# An antibody Fv against glycine cleavage system protein R

Our target was glycine cleavage system protein R from Gammaproteobacteria, possibly just one domain of it. The site spanned a helix, neighbouring strands and the loops beside them, offering both charged and hydrophobic side chains.

Here is the target sequence: MDHLVLTVIATDHPDLVERIAQCIASHGGNWLESRMSRMAGQFAGILRVAVPAEGYDELVEGLQGLSSH

And here is the starting Fv: VH: QVQLQQSGPGLVKPSQTLSLTCGISGDSISSSYTKWNWLRQSPSRGLEWLGRTLYYKSWLNDYAVSMKSRITINPDTSRNQFSLQLNSVTPEDTAVYYCARVSEEITDDDVTISAVWGRGTLVTVSS VL: QSVLTQPPSASGTPGQRVTISCSGSSSNTRYMIVNWYQQVPGKPPKLLIYYASMRASGVSDRFSGSKSGTSASLAISGLQSEDEADYYCEAMNPYTYVSVFGGGTKLTVL

Modelled complex:
């Protein structure tokens, strides 16, 4: 398990946090801690996750997909 | 503190509509990042999520796939409450019904989940 | 029967650590969010753990959760008499709203 620190910036949505959590879980990861803010319709912050090394590129891509729509 | 007050009849005949109301005190039904849920619990089926309503730019409703054909959840902003209607009930719909508030909060610069449940209403479906 | 299997009962003595398992029978549960609830007799369920390992607001740090593959675990350290309750796991998908609960575990504090 490697630890990743990620920046998240996305258009906010009432289910966004759950979708981030599901994305992490689907790649075998765990949400460890975060510092998050909601401002002007945006969700932004720093997220620390544990993830297996083989899943980490796919996790980053999955999280980027949530940011773009 | 947020509290939920449930009301509605405890006995419903088969093929009729089950109707329950959940009143909200200490919060607004239009609160951002808050989801207003209905669930039920029975010995034979256990706990089941039925659906929710929430306000985000407009009222959004989501229902469990198994319930979509029979269920309606309606917010009422003037009374600060939300209702459950379940059509065409059978004895298999006998359960304790709960309303629940699930809200995202930012506390100490982290996201946390807060959940508050009503006390429950036993609804028996029987002739 | 639910796709989530919990032992029907568990027990411990005050001060001990107790774990309650929650096992999924399909690969789908690997990708679902896991939550844990406590239900004291005569009261509604109370959310303890969300996203497999995060404590809900106001929940003691004696409660912890973890998930590996299709299995999840709730641990209670420093067991106390007020921990005597039923415990349920839930697996949910936030896109499809498929949600499945375990059958519950009755915890007895001896």
């Amino acid at each position: 398990m490697d630890h990743l620190v990620l920046t998240v910036i996305a258009t906010d949505h009432p289910d966004l946090v759950e979708r981030i959590a599901q994305c992490i879980a689907s790649h075998g990861g765990n949400w460890l801690e975060s510092r998050m803010s909601r401002m002007a319709g945006q969700f932004a912050g720093i997220l620390r996750v544990a993830v297996p090394a083989e899943g980490y590129d796919e996790l980053v891509e999955g999280l980027q997909g949530l940011s773009s729509h | 503190q947020v509290q939920l007050q449930q009301s509605g009849p405890g006995l419903v005949k088969p093929s009729q509509t089950l109707s329950l109301t959940c009143g909200i005190s200490g919060d607004s039904i239009s609160s951002s990042y808050t989801k207003w849920n209905w669930l039920r619990q029975s010995p034979s089926r256990g706990l089941e999520w039925l659906g929710r309503t929430l306000y985000y730019k407009s009222w959004l409703n989501d229902y469990a796939v198994s319930m979509k054909s029979r269920i309606t959840i309606n917010p009422d902003t003037s009374r600060n409450q939300f209702s459950l209607q379940l059509n065409s009930v059978t004895p298999e719909d006998t359960a304790v019904y709960y309303c629940a508030r699930v809200s995202e909060e930012i506390t100490d610069d982290d996201v946390t989940i807060s959940a508050v449940w009503g006390r429950g209403t036993l609804v028996t479906v029987s002739s | 029967q639910s796709v989530l299997t919990q032992p029907p009962s568990a027990s411990g003595t005050p001060g001990q650590r107790v774990t309650i398992s929650c096992s999924g029978s399909s690969s789908n549960t690997r990708y679902m969010i896991v939550n844990w609830y406590q239900q004291v007799p005569g009261k509604p369920p109370k959310l303890l753990i969300y996203y497999a390992s995060m404590r809900a607001s106001g929940v003691s740090d004696r409660f912890s959760g973890s998930k590996s593959g299709t299995s999840a675990s709730l641990a209670i350290s420093g067991l106390q008499s007020e921990d005597e309750a039923d415990y349920y796991c839930e697996a949910m998908n936030p896109y499809t709203y498929v949600s499945v609960f375990g059958g519950g575990t009755k915890l007895t504090v001896l």

Numbering runs sequentially along each chain, with "heavy" and "light" marking the antibody's residues. Every structure and outcome here was computed, and none came from an experiment. In each round, a script mutated the parent sequence, meaning the best design up to that point, and we compared the two.

## 1. Heavy Arg52Met

We began in CDR-H2, where heavy Arg52Met gave a far poorer predicted binder. The arginine had formed a salt bridge with the target's Asp15, which neutral methionine cannot do. The variant could not be placed reliably, so blaming the lost charge was only an inference.

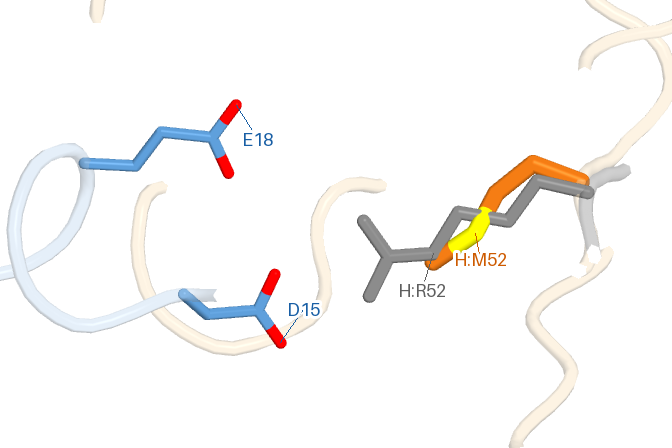
Heavy Arg52Met laid onto the parent's pose, with the old side chain gray, the new one orange and target Asp15 and Glu18 blue. Each close-up shows one of several predicted models, with close polar atoms joined by dashes; the description keeps to bonds found in a majority of the models.

## 2. Heavy Ile106Gln

Heavy Ile106Gln, in CDR-H3, left the modelled interaction about as strong as before. Isoleucine had rested against the target's Ser37 and Arg38. Glutamine still touched Ser37 and hydrogen-bonded to the backbone of Met36 and Arg38, apparently a fair exchange. We kept the parent sequence.

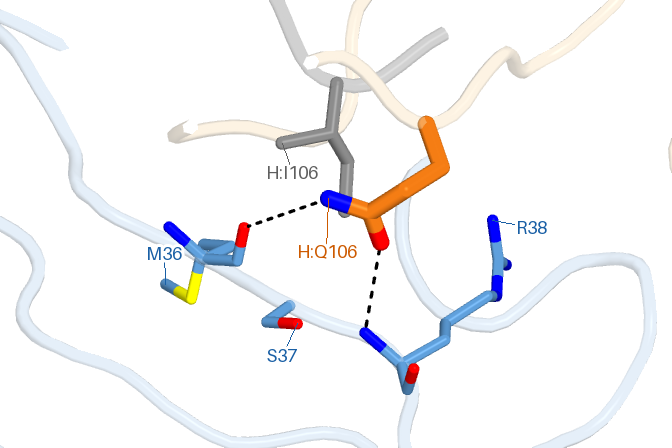
Heavy Ile106Gln beside target Met36, Ser37 and Arg38.

## 3. Heavy Lys35Asn and light Met54Tyr

Together, heavy Lys35Asn and light Met54Tyr were strongly disfavored by the calculation. In CDR-H1, the lysine had paired with the target's Asp15 and Glu18 and hydrogen-bonded to the Pro14 backbone. In CDR-L2, the methionine had lain against target Trp31. No dependable pose emerged, and we could not separate lost charge from added bulk.

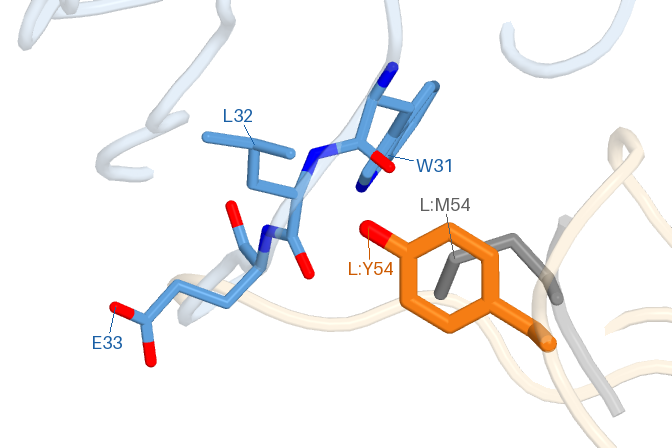
Light Met54Tyr laid onto the parent's pose, near target Trp31, Leu32 and Glu33.

## 4. Heavy Tyr33Arg

With heavy Tyr33Arg, in CDR-H1, the modelled interaction got weaker. Tyrosine had hydrogen-bonded to the target's Asp12 while leaning against both Asp12 and Arg38. Arginine made a salt bridge with Asp12, but brought its positive charge close to Arg38, where repulsion may have outweighed the gain.

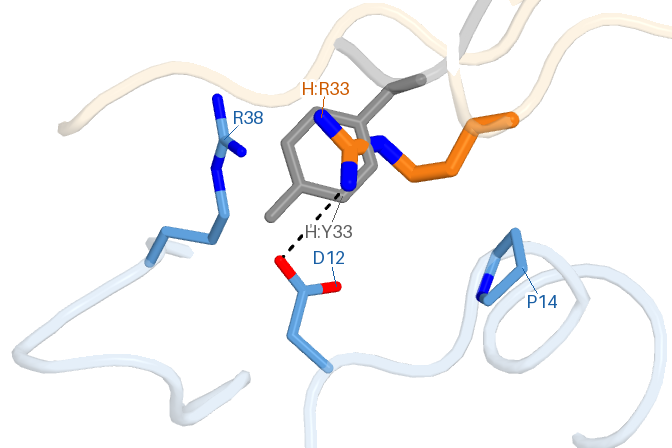
Heavy Tyr33Arg among target Asp12, Pro14 and Arg38.

## 5. Heavy Tyr33Val

At the same position, heavy Tyr33Val was a poorer predicted binder than the parent sequence. Valine kept contact with the target's Arg38 but lost Asp12. Taken with round 4, this suggested that tyrosine suited the spot by engaging an acid and a base without being charged itself.

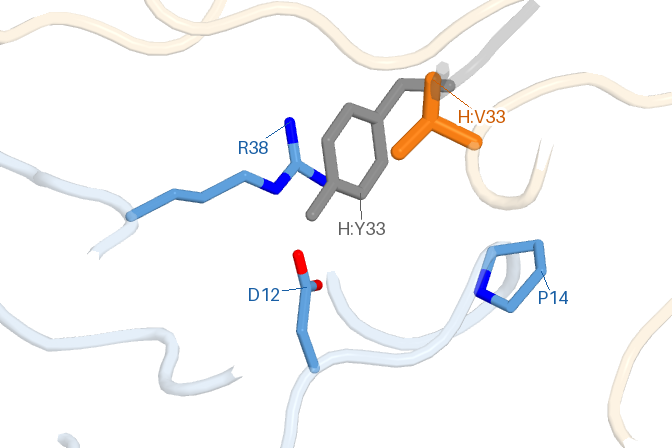
Heavy Tyr33Val with target Asp12, Pro14 and Arg38.

## 6. Light Ile33Met

The calculation disfavored light Ile33Met, in CDR-L1. Isoleucine had sat against Glu18 and Gln22 on the target's helix, whereas methionine touched Ala21 and Gln22. Light Pro94 also lost Glu18, so perhaps the branched, stiffer side chain seated the helix better.

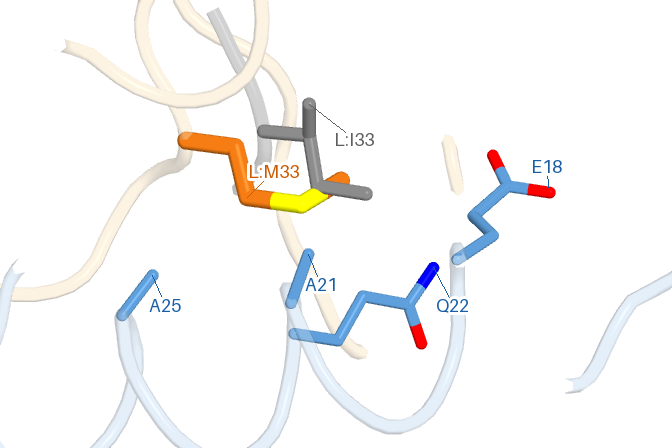
Light Ile33Met facing target Glu18, Ala21, Gln22 and Ala25.

## 7. Heavy Val111Ile

Back in CDR-H3, heavy Val111Ile gave a better predicted binder and became the parent sequence. Valine had touched the target's hydrophobic Val17, Met36 and Phe43; isoleucine kept Val17 and Met36. The extra carbon may have filled this patch more snugly, although the contacts alone did not explain the gain.

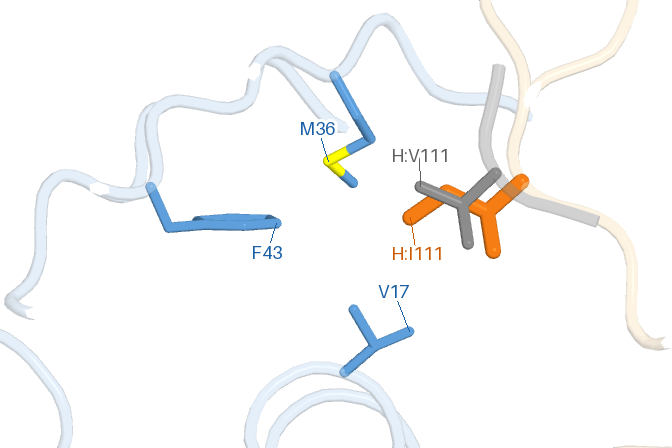
Heavy Val111Ile beside target Val17, Met36 and Phe43.

## 8. Heavy Tyr33Pro and light Tyr31Lys

Combining heavy Tyr33Pro with light Tyr31Lys made the modelled interaction much weaker. Proline touched the target's Pro14 and Arg38 but gave up the hydrogen bond to Asp12. In CDR-L1, the lysine stayed against target Ser26, while its backbone lost a hydrogen bond to Gln22. Either mutation could have contributed.

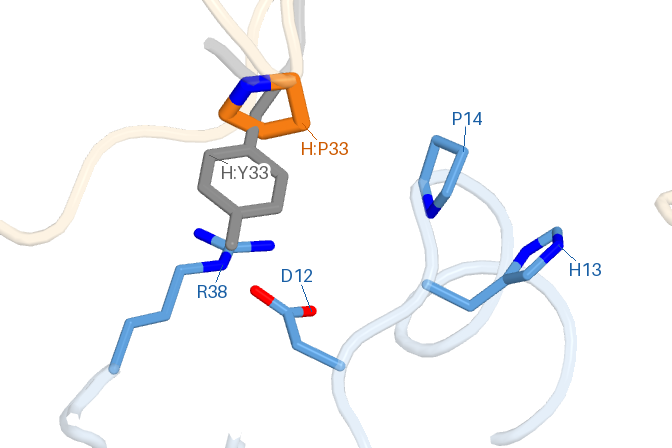
Heavy Tyr33Pro near target Asp12, His13, Pro14 and Arg38.

## 9. Heavy Glu104Met and light Tyr31Asn

Heavy Glu104Met plus light Tyr31Asn made little difference to the calculation, and we carried neither forward. In CDR-H3, methionine preserved contact with the target's Val17 but dropped the salt bridge to Arg38. Asparagine retained tyrosine's contacts with target Gln22 and Ser26. Neither the bridge nor the ring looked essential, unless the mutations offset each other.

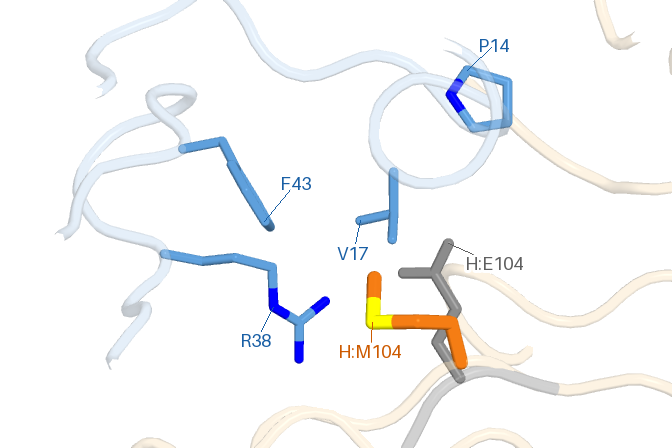
Heavy Glu104Met with target Pro14, Val17, Arg38 and Phe43.

## 10. Heavy Arg52Lys

Heavy Arg52Lys was disfavored by the calculation. Where arginine had paired with the target's Asp15, lysine found no lasting partner. So positive charge alone seemed insufficient: arginine's reach and broad guanidinium group, which both lysine and methionine lack, probably mattered.

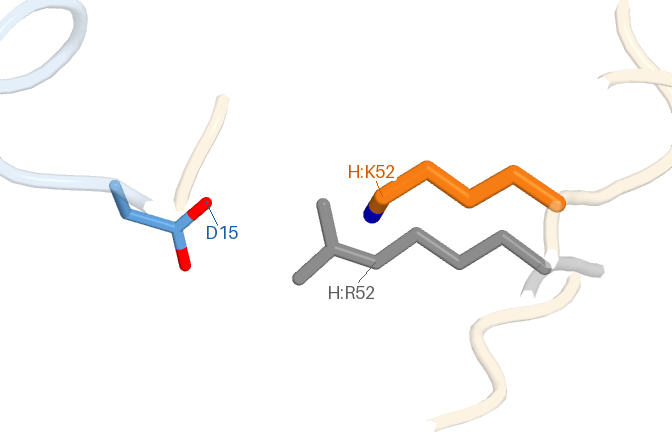
Heavy Arg52Lys near target Asp15.

## 11. Light Tyr97Asn

In CDR-L3, light Tyr97Asn was neither a better nor a poorer predicted binder, so the parent sequence stayed. The pose shifted, and a hydrogen bond to the target's Gln22 replaced tyrosine's bond to Asp15. Heavy Arg52 switched from target Asp15 to Glu18, suggesting that either acid could serve it.

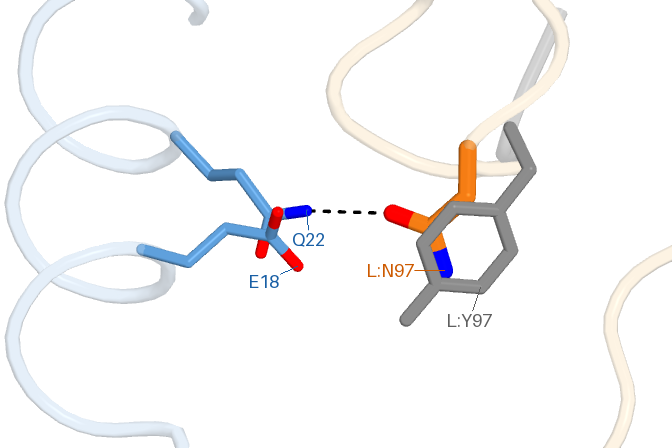
Light Tyr97Asn near target Glu18 and Gln22, with the old binder laid onto the new pose.

## 12. Heavy Ile106Phe and light Tyr95Gln

Pairing heavy Ile106Phe with light Tyr95Gln produced a poorer predicted binder. Isoleucine had only grazed the target's Met36, while phenylalanine spread across Met36, Ser37, Arg38 and Phe43. But in CDR-L3, glutamine lost tyrosine's contact with target Arg19, and the pose moved. Broader local contact had not guaranteed a gain, though neither mutation could be singled out.

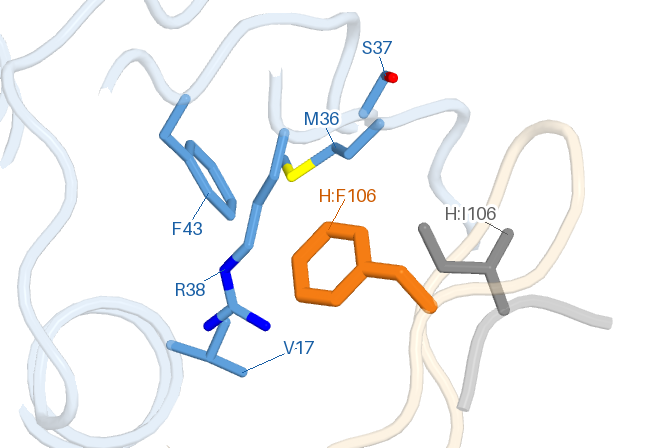
Heavy Ile106Phe among target Val17, Met36, Ser37, Arg38 and Phe43.

## 13. Light Tyr95Glu

On its own, light Tyr95Glu weakened the modelled interaction. You might expect glutamate to pair with the target's Arg19, yet it held no consistent contact. Like glutamine before it, it presumably lacked the broad ring surface that tyrosine had laid against that arginine.

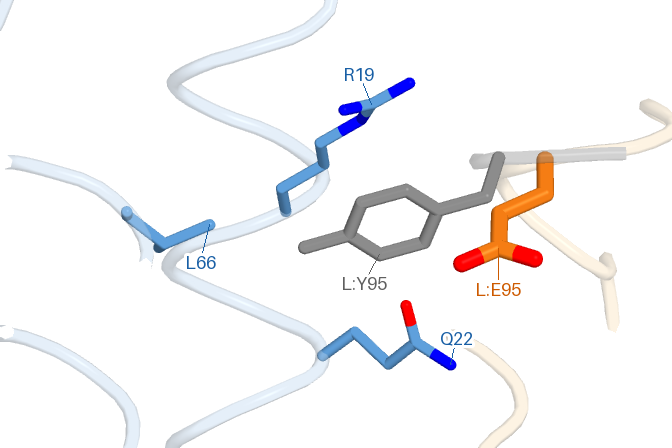
Light Tyr95Glu with target Arg19, Gln22 and Leu66.

## 14. Heavy Asp110Glu and light Ser53Leu

The calculation favored heavy Asp110Glu with light Ser53Leu, and both entered the parent sequence. In CDR-H3, aspartate's hydrogen bonds to the target's Ser34 gave way to a salt bridge between the longer glutamate and Arg35. In CDR-L2, leucine settled against target Asn30, which serine had merely brushed. Added reach plausibly helped, but we could not divide the credit.

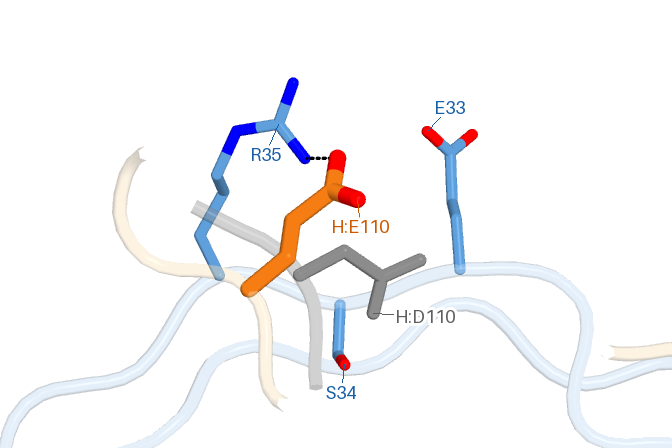
Heavy Asp110Glu along target Glu33, Ser34 and Arg35.

## 15. Heavy Ile111Val

Heavy Ile111Val, which reversed round 7, made the modelled interaction weaker. Isoleucine had touched the target's Val17 and Met36, but valine reached only Met36. The larger side chain had now been preferred in two backgrounds, consistent with a better hydrophobic fit.

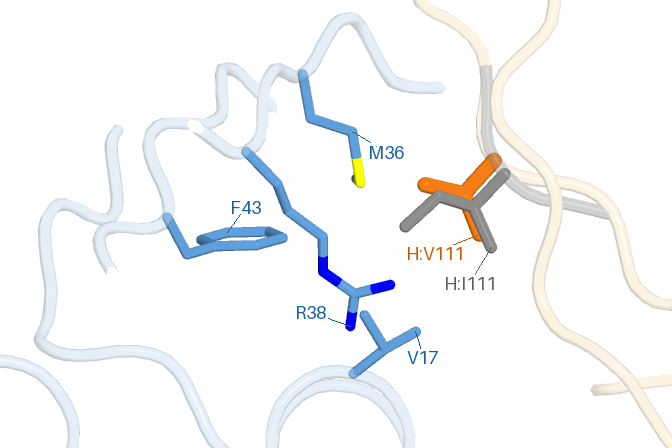
Heavy Ile111Val near target Val17, Met36, Arg38 and Phe43.

## 16. Light Pro94Tyr

With light Pro94Tyr, in CDR-L3, the modelled interaction got stronger, and we carried the mutation forward. Proline had touched the target's Gln22 and Ser26. Tyrosine lay against Glu18 and Gln22, and its backbone hydrogen-bonded to Gln22. Neighbouring light Tyr95 gained a bond to the target's Cys23 backbone, so the loop probably fitted the helix more closely.

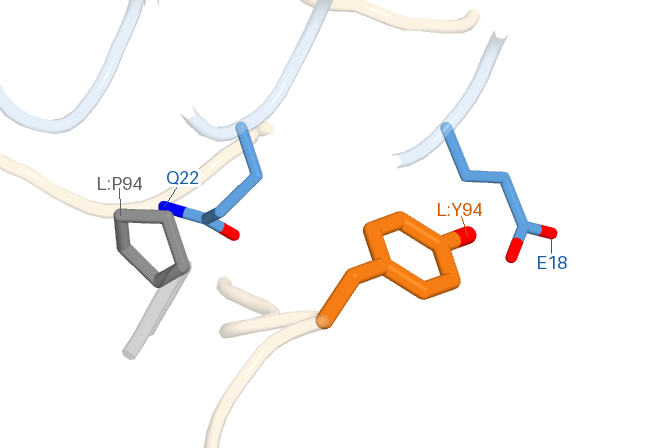
Light Pro94Tyr beside target Glu18 and Gln22, with the old binder laid onto the new pose.

## 17. Light Met92Gln

Light Met92Gln left the modelled interaction essentially unchanged and was not kept. Both side chains at this CDR-L3 position only skimmed the target's Gln22, so the change in polarity probably had little to act on.

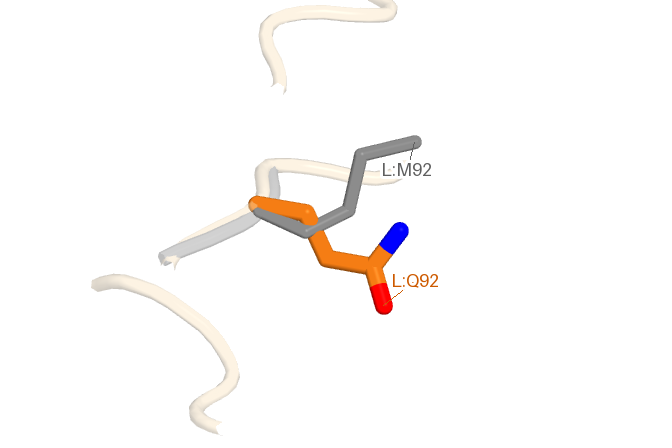
Light Met92Gln, with no target residue close enough to draw.

## The resulting design

The best design came from round 16 and carried heavy Asp110Glu and Val111Ile with light Ser53Leu and Pro94Tyr. It was a far better predicted binder than the start, with a confidently modelled interface.

Here is its sequence: VH: QVQLQQSGPGLVKPSQTLSLTCGISGDSISSSYTKWNWLRQSPSRGLEWLGRTLYYKSWLNDYAVSMKSRITINPDTSRNQFSLQLNSVTPEDTAVYYCARVSEEITDDEITISAVWGRGTLVTVSS VL: QSVLTQPPSASGTPGQRVTISCSGSSSNTRYMIVNWYQQVPGKPPKLLIYYALMRASGVSDRFSGSKSGTSASLAISGLQSEDEADYYCEAMNYYTYVSVFGGGTKLTVL

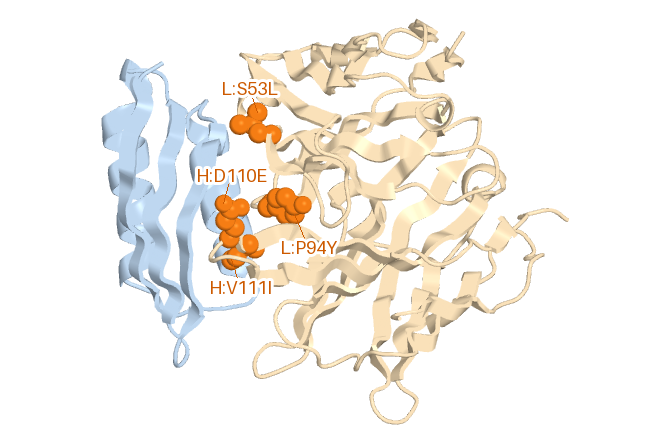
The whole final complex, with the target pale blue, the binder pale orange and side chains that differ from the start as orange spheres.

So what did this target want? Around its acidic residues, the predictions favored arginine at heavy 52, facing Asp15 and Glu18, and uncharged tyrosine at heavy 33, spanning Asp12 and Arg38. Heavy Lys35 also paired with target Glu18, though it was never tested alone.

Along the target's strands, they favored isoleucine at heavy 111 against Met36 and, as a pair, glutamate at heavy 110 for Arg35 with leucine at light 53 for Asn30. Along its helix, they favored branched isoleucine at light 33 and tyrosine rings at light 94 and 95, gathered around Gln22. Heavy 106 and light 92 and 97 tolerated the polar replacements tried singly.

The predictions argued against shrinking heavy 111, replacing heavy Arg52 even with lysine, and trading the rings at heavy 33 or light 95 for a charge that merely looked complementary.